The most distinctive residue at this site on Sinomicrobium cytochrome c was a cysteine, the second in the CXXCH motif through which such proteins attach heme. It lay in a helical stretch flanked by loops, and a 92-residue minibinder was modelled across both. All structures and binding outcomes here were computed, not measured.

Target sequence: MVTACKNSAEKKDTKMSVTTGEDGTKPGERKQESTSYPEGEKIYRQYCATCHQANGSGVPNLNPPLHKTDYVTGDKTRLIAIVLNGSDSGLEVNGQTYANVMPPHGFLDDRQVAQVLSYIRTSFGNTAGPVAKEEVRAVRDSK

Starting binder: SHSKMFNILVKYYKNMVEKMKEFFGEAPEEVKDKLEKGEITPKELIKAAEKSLKLLKKKLKEVKKAKDKPKITMAKMLINMNENLKKLLEKQ

Predicted structure:
Amino acid sequence: MVTACKNSAEKKDTKMSVTTGEDGTKPGERKQESTSYPEGEKIYRQYCATCHQANGSGVPNLNPPLHKTDYVTGDKTRLIAIVLNGSDSGLEVNGQTYANVMPPHGFLDDRQVAQVLSYIRTSFGNTAGPVAKEEVRAVRDSK
Amino acid sequence: SHSKMFNILVKYYKNMVEKMKEFFGEAPEEVKDKLEKGEITPKELIKAAEKSLKLLKKKLKEVKKAKDKPKITMAKMLINMNENLKKLLEKQ
Repeated sequence: MVTACKNSAEKKDTKMSVTTGEDGTKPGERKQESTSYPEGEKIYRQYCATCHQANGSGVPNLNPPLHKTDYVTGDKTRLIAIVLNGSDSGLEVNGQTYANVMPPHGFLDDRQVAQVLSYIRTSFGNTAGPVAKEEVRAVRDSK
Repeated sequence: SHSKMFNILVKYYKNMVEKMKEFFGEAPEEVKDKLEKGEITPKELIKAAEKSLKLLKKKLKEVKKAKDKPKITMAKMLINMNENLKKLLEKQ
């Protein structure tokens, strides 16, 4: 986080064509900026990280992890419904049961849900595809 | 007995305290130093959760009157989280 500000932010310049490491990767390859969904990351930090933690690890026995679980990387419709409507019972994830119930977040609009789920599905080691706001709308309309 | 698990639960509670301050402007303060130093005991964490529950239930009433849906959801969520944290710690 702090580094995001990179105080001197000077990038610079560029003479870097140094081929040395191409690791010098261009920009962005660092996970840190998650690249694609900064609005989703903000929503995650505001509403989701308290339970699932900033790094998506969850909390044993209380909240499931978000990395590489069938709920996160599998069926989008199920995931969207859990966020909108919450869950009513402890879930079993990777053979463990978790006590906290996911509360409904239907106060988030379709774009916000799409952004946060796209962030989750591409963070924490996940490489699943994004969620479009139209997919969220479809779930919300199917009640 | 499970120092690693307990440390995770302490971080979990610290995150709840940050959200209480963010959404409601206040949180229990007596344990702040012990939380930051990692010196809190399970009994002290249970008592901290109980104080959070009392405060959150009071805040829930206020935000329901204001019909503030995001804060209502956050208060209900934090109440549930503190209740389950207490139950988990009490089973130990």

The binder used its first and fourth helices. On helix 1, M5 and Y12 met the target's V59 to N63 loop, while K19 and F23 met the helix around Q46. On helix 4, M77 and M81 covered target T50 and C51, and P70 and T73 reached target F107. Each design was compared with the parent, meaning the best binder up to that point. Substitutions always refer to the binder.

The first design was E22D+F23L+L85I. F23 had rested against target Q46 and Y47, while E22 grazed Q46 and L85 grazed L62. The predicted binding call was about unchanged, so the parent stayed. None of the new side chains held a steady contact, though binder N84 picked up target L62. This suggested that the F23 contacts were dispensable, or that their loss was offset.

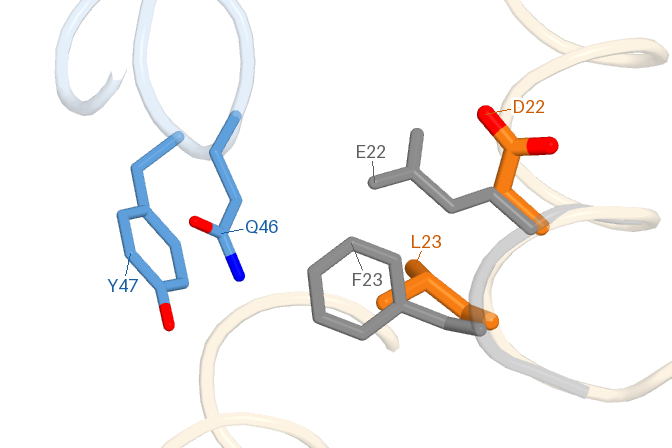
F23L and E22D beside target Q46 and Y47, with old side chains gray, new ones orange and target residues blue. Throughout, dashed lines are the polar contacts of just the one model drawn; the text follows the consensus of the predictions, so the two can differ.

In K19Q+F23Y+M77Q, the old lysine had hydrogen-bonded to the backbone of target R45 and Q46, F23 had met Q46 and Y47, and M77 had covered T50, C51 and P103. Relative to the parent, the set weakened the predicted association and was dropped. The binder could not be placed reliably, so contacts offered no explanation, though a polar amide may have suited the cysteine and proline patch poorly.

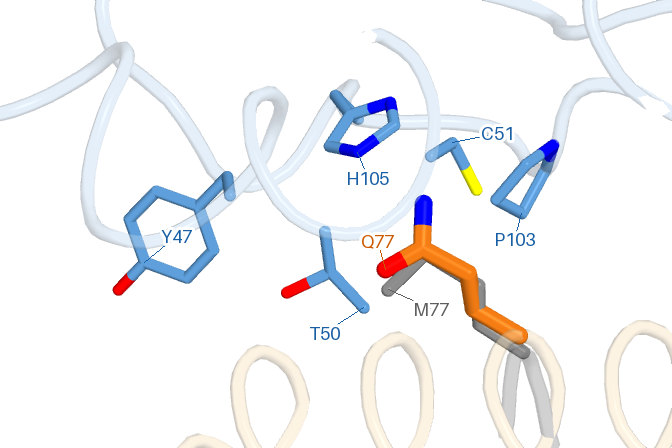
M77Q among target Y47, T50, C51, P103 and H105.

I8D+Y12R+L78F replaced a tyrosine that lay against target V59 and L62 and hydrogen-bonded to N63 and N100. I8 had brushed target V59 and P60, and L78 had brushed T50. This binder was expected to bind far less tightly and was discarded. No trustworthy arrangement emerged, but placing two charges beside a largely nonpolar loop was a plausible cost.

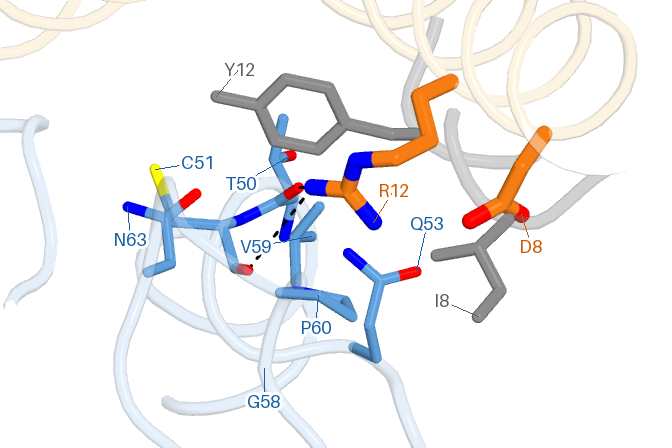
Y12R and I8D near target Q53, V59, P60 and N63.

N15D changed a helix 1 asparagine that hydrogen-bonded to target Q53. Against the parent, it likely won on predicted binding, and it was carried forward. D15 made only glancing contact with target T50 and Q53, so the contacts did not explain the gain. A favorable interaction with binder K11 or K19, each a helical turn away, was one possibility.

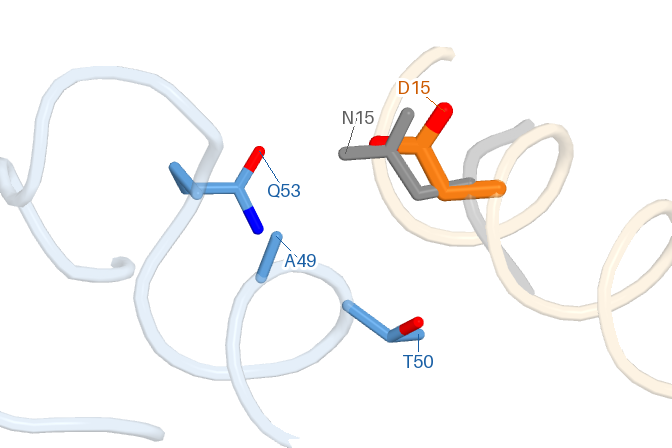
N15D beside target A49, T50 and Q53.

N80Q lengthened a helix 4 side chain that hydrogen-bonded to the backbone of target V101. The computed call was improved binding, and this became the parent. Q80 kept the bond and also settled against target N100 and V101. The extra methylene probably let the amide lie along the loop while still reaching its partner.

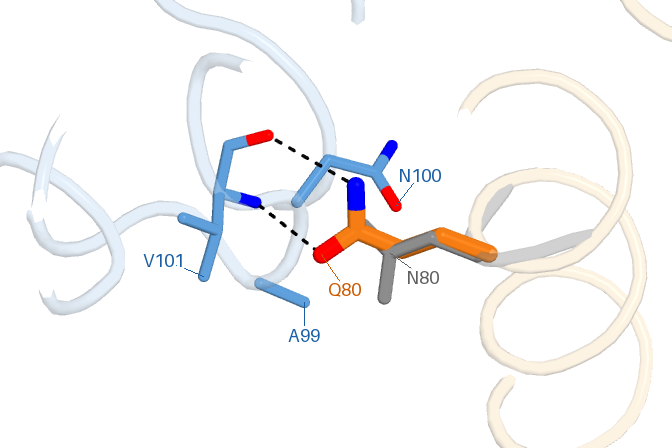
N80Q beside target A99, N100 and V101.

One turn along, N84T replaced a residue that contacted target A99 and hydrogen-bonded to N100. It did not appreciably alter the modelled association, and the parent was retained. T84 preserved both interactions and added packing against N100, so either small polar side chain seemed adequate.

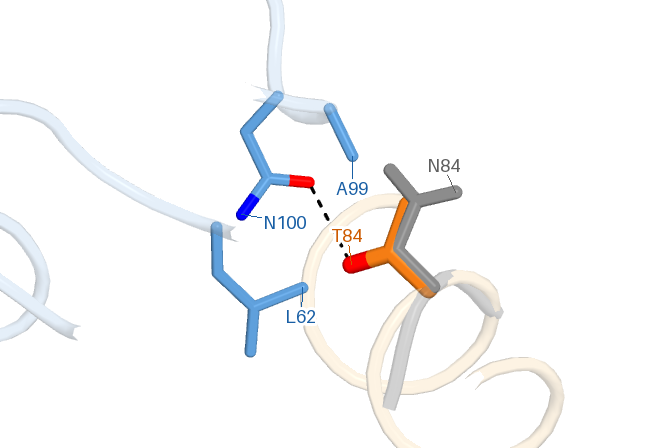
N84T with target L62, A99 and N100.

Y12A+Q80N+N84D altered three residues that all touched target N100. Y12 also reached target V59, L62 and N63, Q80 reached V101, and N84 reached A99. The binder was expected to bind much less tightly, and the parent stood. A12 only skimmed Q53 and V59, N80 kept just the V101 backbone bond, and D84 lay against L62 and A99. Losing the hold on N100 was a likely cause, which new contacts from binder I8, M16 and T73 did not offset.

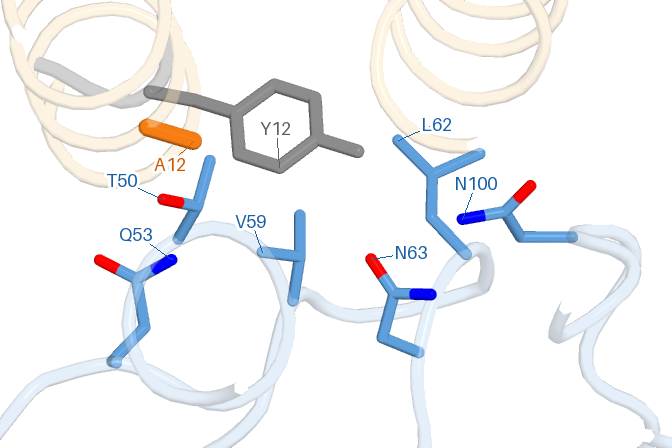
Y12A with target V59, L62, N63 and N100.

Q80S shortened the glutamine that lay along target N100 and V101 and bonded to the V101 backbone. Against the parent, it was predicted to lose by a wide margin and was not kept. S80 hydrogen-bonded to N100, and binder T73 gained a bond to the target P104 backbone, but the glutamine's packing and V101 bond were gone. Reach apparently mattered more than simply having a polar group here.

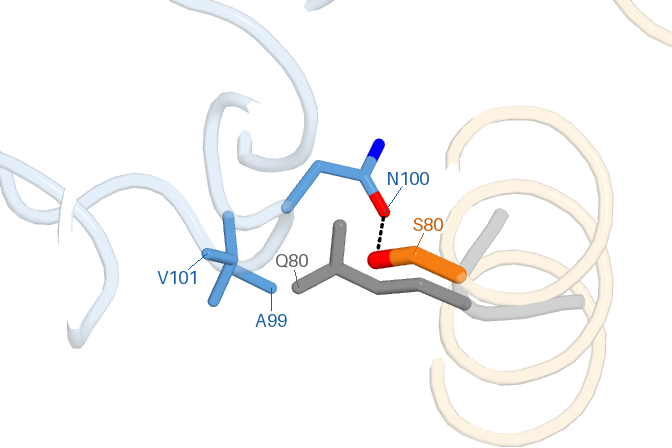
Q80S beside target A99, N100 and V101.

L9K+D15V+F23L fell entirely on helix 1. L9 had lightly touched target V59 and L62, D15 had grazed T50 and Q53, and F23 had leaned on Q46 and Y47. The predicted call was weakened binding, so the parent stayed. V15 rested on T50, while K9 and L23 had no lasting contact. Since F23L had been tolerated in another combination, suspicion fell on the added lysine or the lost aspartate.

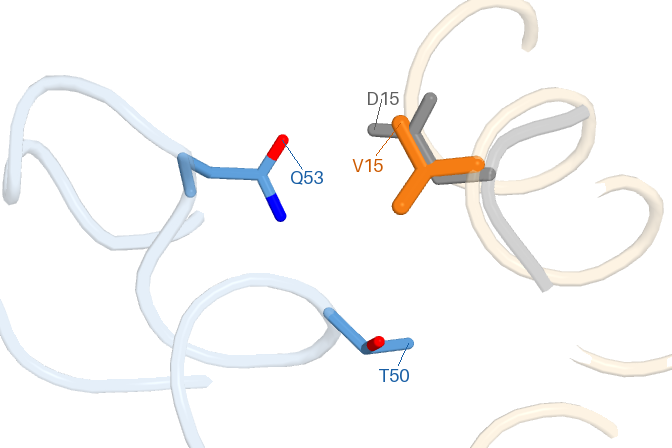
D15V next to target T50 and Q53.

Q80Y put an aromatic ring in place of the amide that engaged target N100 and V101. Relative to the parent, it weakened the computed association and was set aside. Y80 still touched V101 but lost the backbone bond and the N100 contact, while binder T73 gained target P104 and H105. Bulk seemed a poor replacement for a well-placed amide.

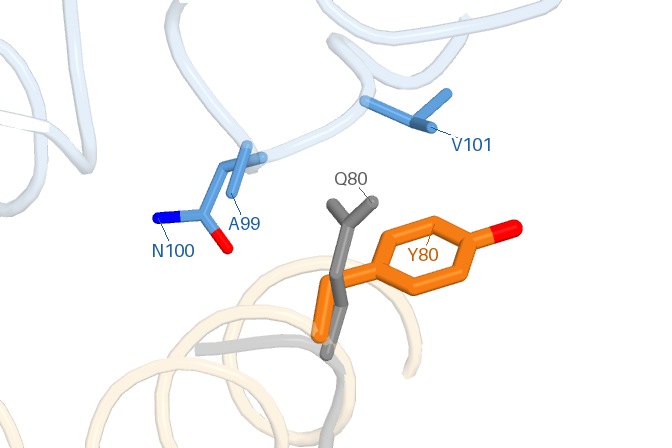
Q80Y beside target A99, N100 and V101.

Y12N+F23Y+P70N changed the tyrosine spanning target V59, L62, N63 and N100, the phenylalanine on Q46 and Y47, and the proline on F107. The binder was expected to bind far less tightly and was dropped. N12 kept V59 and bonded to the T50 backbone but lost the tyrosine's other partners. Y23 and N70 made only faint contacts, and binder K19 lost its bond to target R45. Asparagine was probably too short at position 12, although the damage could have been shared.

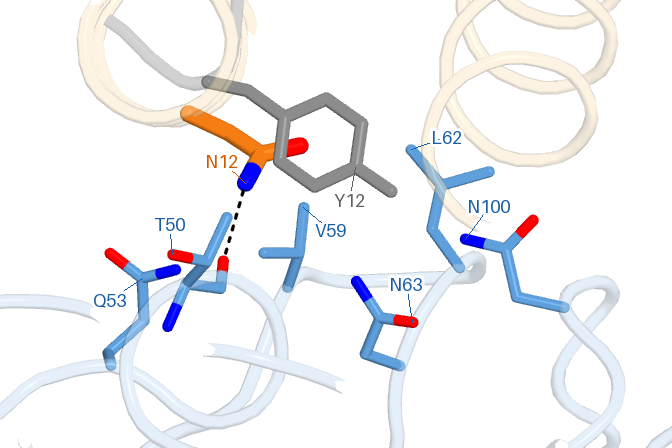
Y12N with target T50, V59, L62, N63 and N100.

I8V trimmed a helix 1 residue that had brushed target V59 and P60. It likely tied with the parent on predicted binding and was not adopted. V8 grazed only V59, and binder T73 gained a bond to the target P104 backbone. A methyl group at this fringe of the interface appeared to matter little.

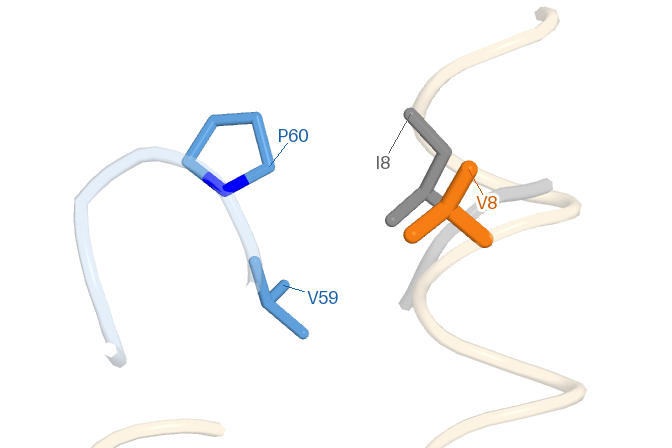
I8V near target V59 and P60.

In K11G+M77E+L78V, the methionine had sat on target C51 and P103, while K11 had skimmed Q53 and L78 had skimmed T50. The computed call was greatly weakened binding, leaving the parent in place. E77 touched the same residues as the methionine, and G11 and V78 had no stable contacts. Burying a carboxylate against nonpolar side chains was a likely penalty, and glycine may also have destabilized helix 1.

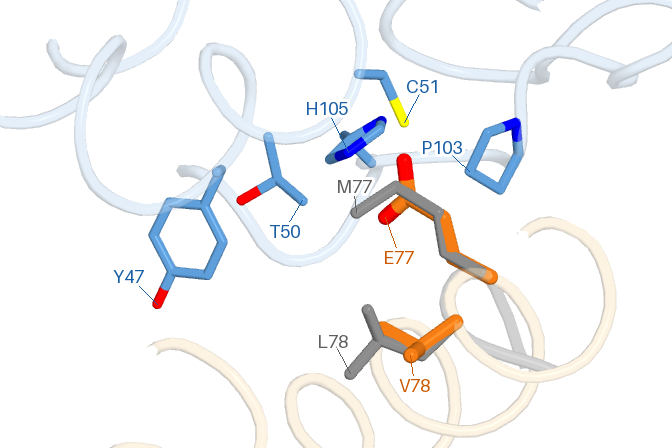
M77E and L78V among target Y47, T50, C51, P103 and H105.

K11R+Y12W+L78I exchanged the tyrosine bonded to target N63 and N100, along with two residues that grazed Q53 and T50. The set sharply weakened the predicted association and was not carried forward. W12 still covered V59 and L62 but bonded to the T50 backbone instead. R11 and I78 held no steady contact, and binder N84 lost target A99. An aromatic ring without the tyrosine hydroxyl seemed insufficient, though that change was not isolated.

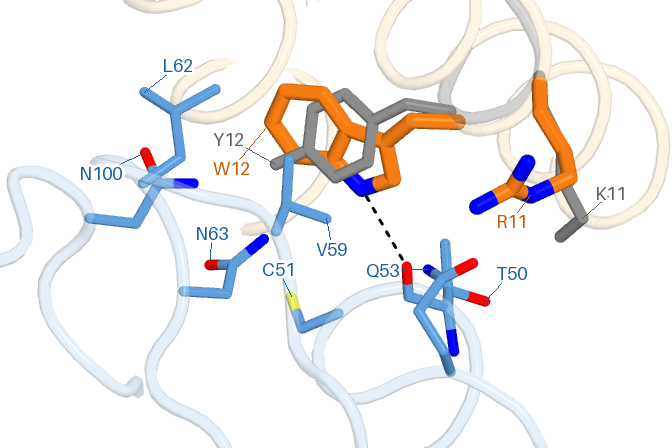
Y12W and K11R near target T50, Q53, V59, L62, N63 and N100.

F23W enlarged the ring resting on target Q46 and Y47. With it, the binder was expected to bind less tightly, so phenylalanine stayed. W23 had the same partners, which left the result unexplained by contacts. The larger indole may have fitted awkwardly against the target helix.

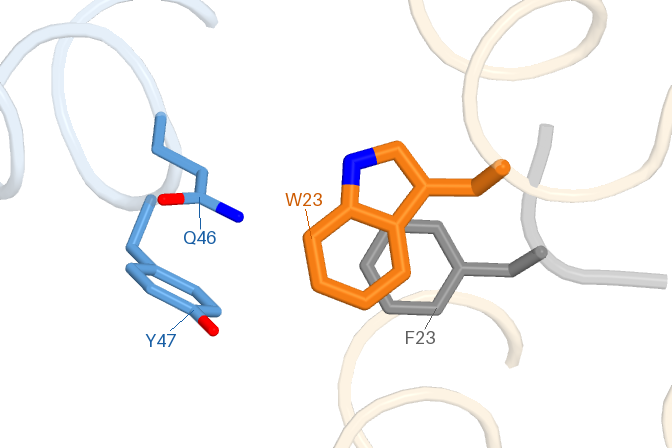
F23W against target Q46 and Y47.

P70A+N84T+L88Y ran along helix 4, where P70 had touched target F107, N84 had engaged A99 and N100, and L88 had met L62. Against the parent, it likely won on modelled binding, and all three substitutions were carried forward. A70 kept F107, T84 added packing against N100, and Y88 lay on N61. N84T alone had been neutral, which pointed toward alanine's helix preference, tyrosine's broader surface, or the combination.

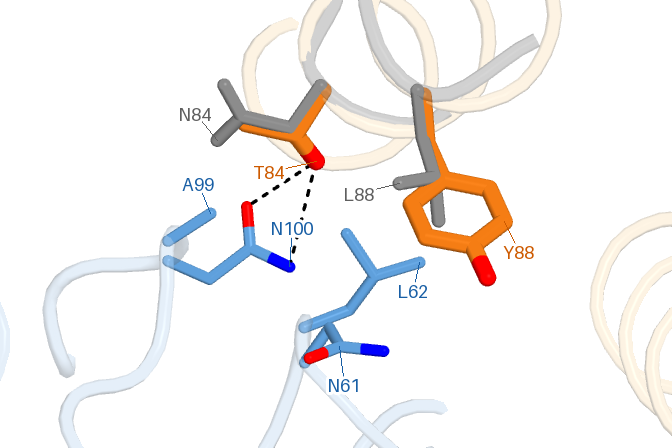
N84T and L88Y with target N61, L62, A99 and N100.

L9W+D15E+Q80E replaced light contacts from L9 to target V59 and L62 and from D15 to T50 and Q53, plus the glutamine on N100 and V101. The predicted call was weakened binding, and the parent was kept. W9 remained peripheral, E15 hydrogen-bonded to Q53, E80 retained the glutamine's contacts, and binder Y88 gained L62. The contacts did not account for the loss, but desolvating a charge at position 80 might have.

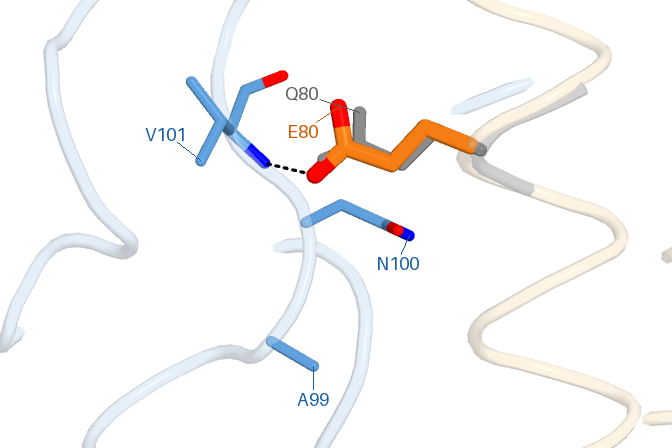
Q80E beside target A99, N100 and V101.

Y12L+F23I+L85H changed the tyrosine on target V59, L62, N63 and N100, the ring on Q46 and Y47, and a leucine grazing L62. Relative to the parent, it greatly weakened the computed association and was discarded. L12 kept only V59, I23 had no steady partner, and binder K19 and Y88 lost packing. H85 met L62 and bonded to N100, but this and other gains apparently could not make up for a looser helix 1.

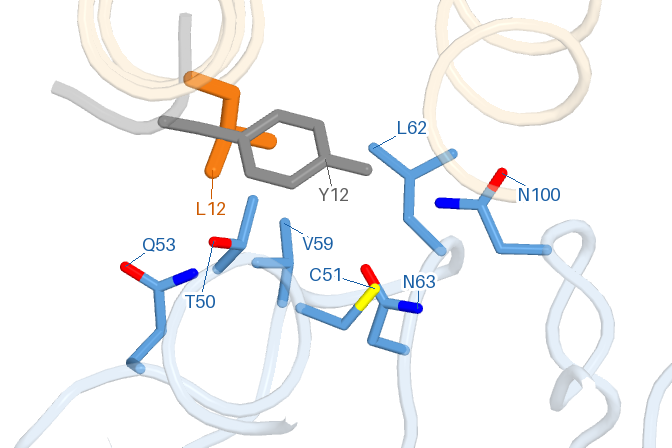
Y12L with target V59, L62, N63 and N100.

The best design overall was N15D+P70A+N80Q+N84T+L88Y, with a confidently modelled interface and predicted binding far better than that of the starting binder.

Final binder: SHSKMFNILVKYYKDMVEKMKEFFGEAPEEVKDKLEKGEITPKELIKAAEKSLKLLKKKLKEVKKAKDKAKITMAKMLIQMNETLKKYLEKQ

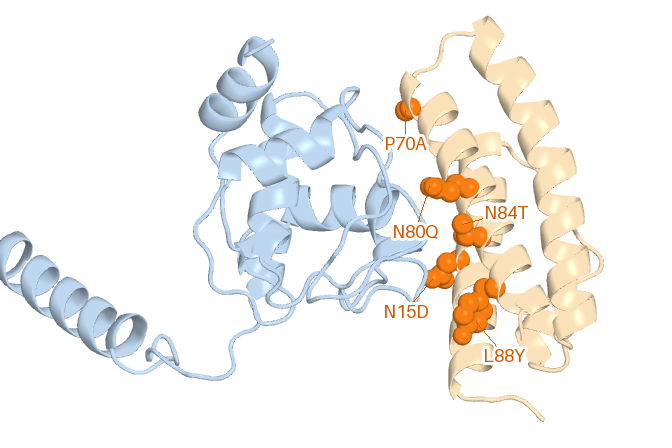
The final complex, with the target pale blue, the binder pale orange and side chains that differ from the start as orange spheres.

The predictions favored a binder that held target N100 from both helices. At binder position 12 that meant tyrosine, covering target V59 and L62 while bonding to N63 and N100. Every design that replaced it fared far worse, though always with other substitutions present. Position 80 gave the cleanest evidence, with glutamine beating asparagine, serine and tyrosine, probably by combining packing with a bond to the target V101 backbone. Position 84 accepted asparagine or threonine.

Along the target helix, the favored binder kept methionines at 77 and 81 over C51, and lysine at 19 against the R45 and Q46 backbone, although none was tested alone. Aspartate was preferred to asparagine at 15, and phenylalanine to tryptophan at 23, where leucine was tolerated in one combination. Alanine at 70 and tyrosine at 88 were supported only as part of a set. The predictions argued against replacing Y12, shortening or aromatizing Q80, enlarging F23 and, less directly, putting a polar or charged side chain on the target's C51 and P103 patch.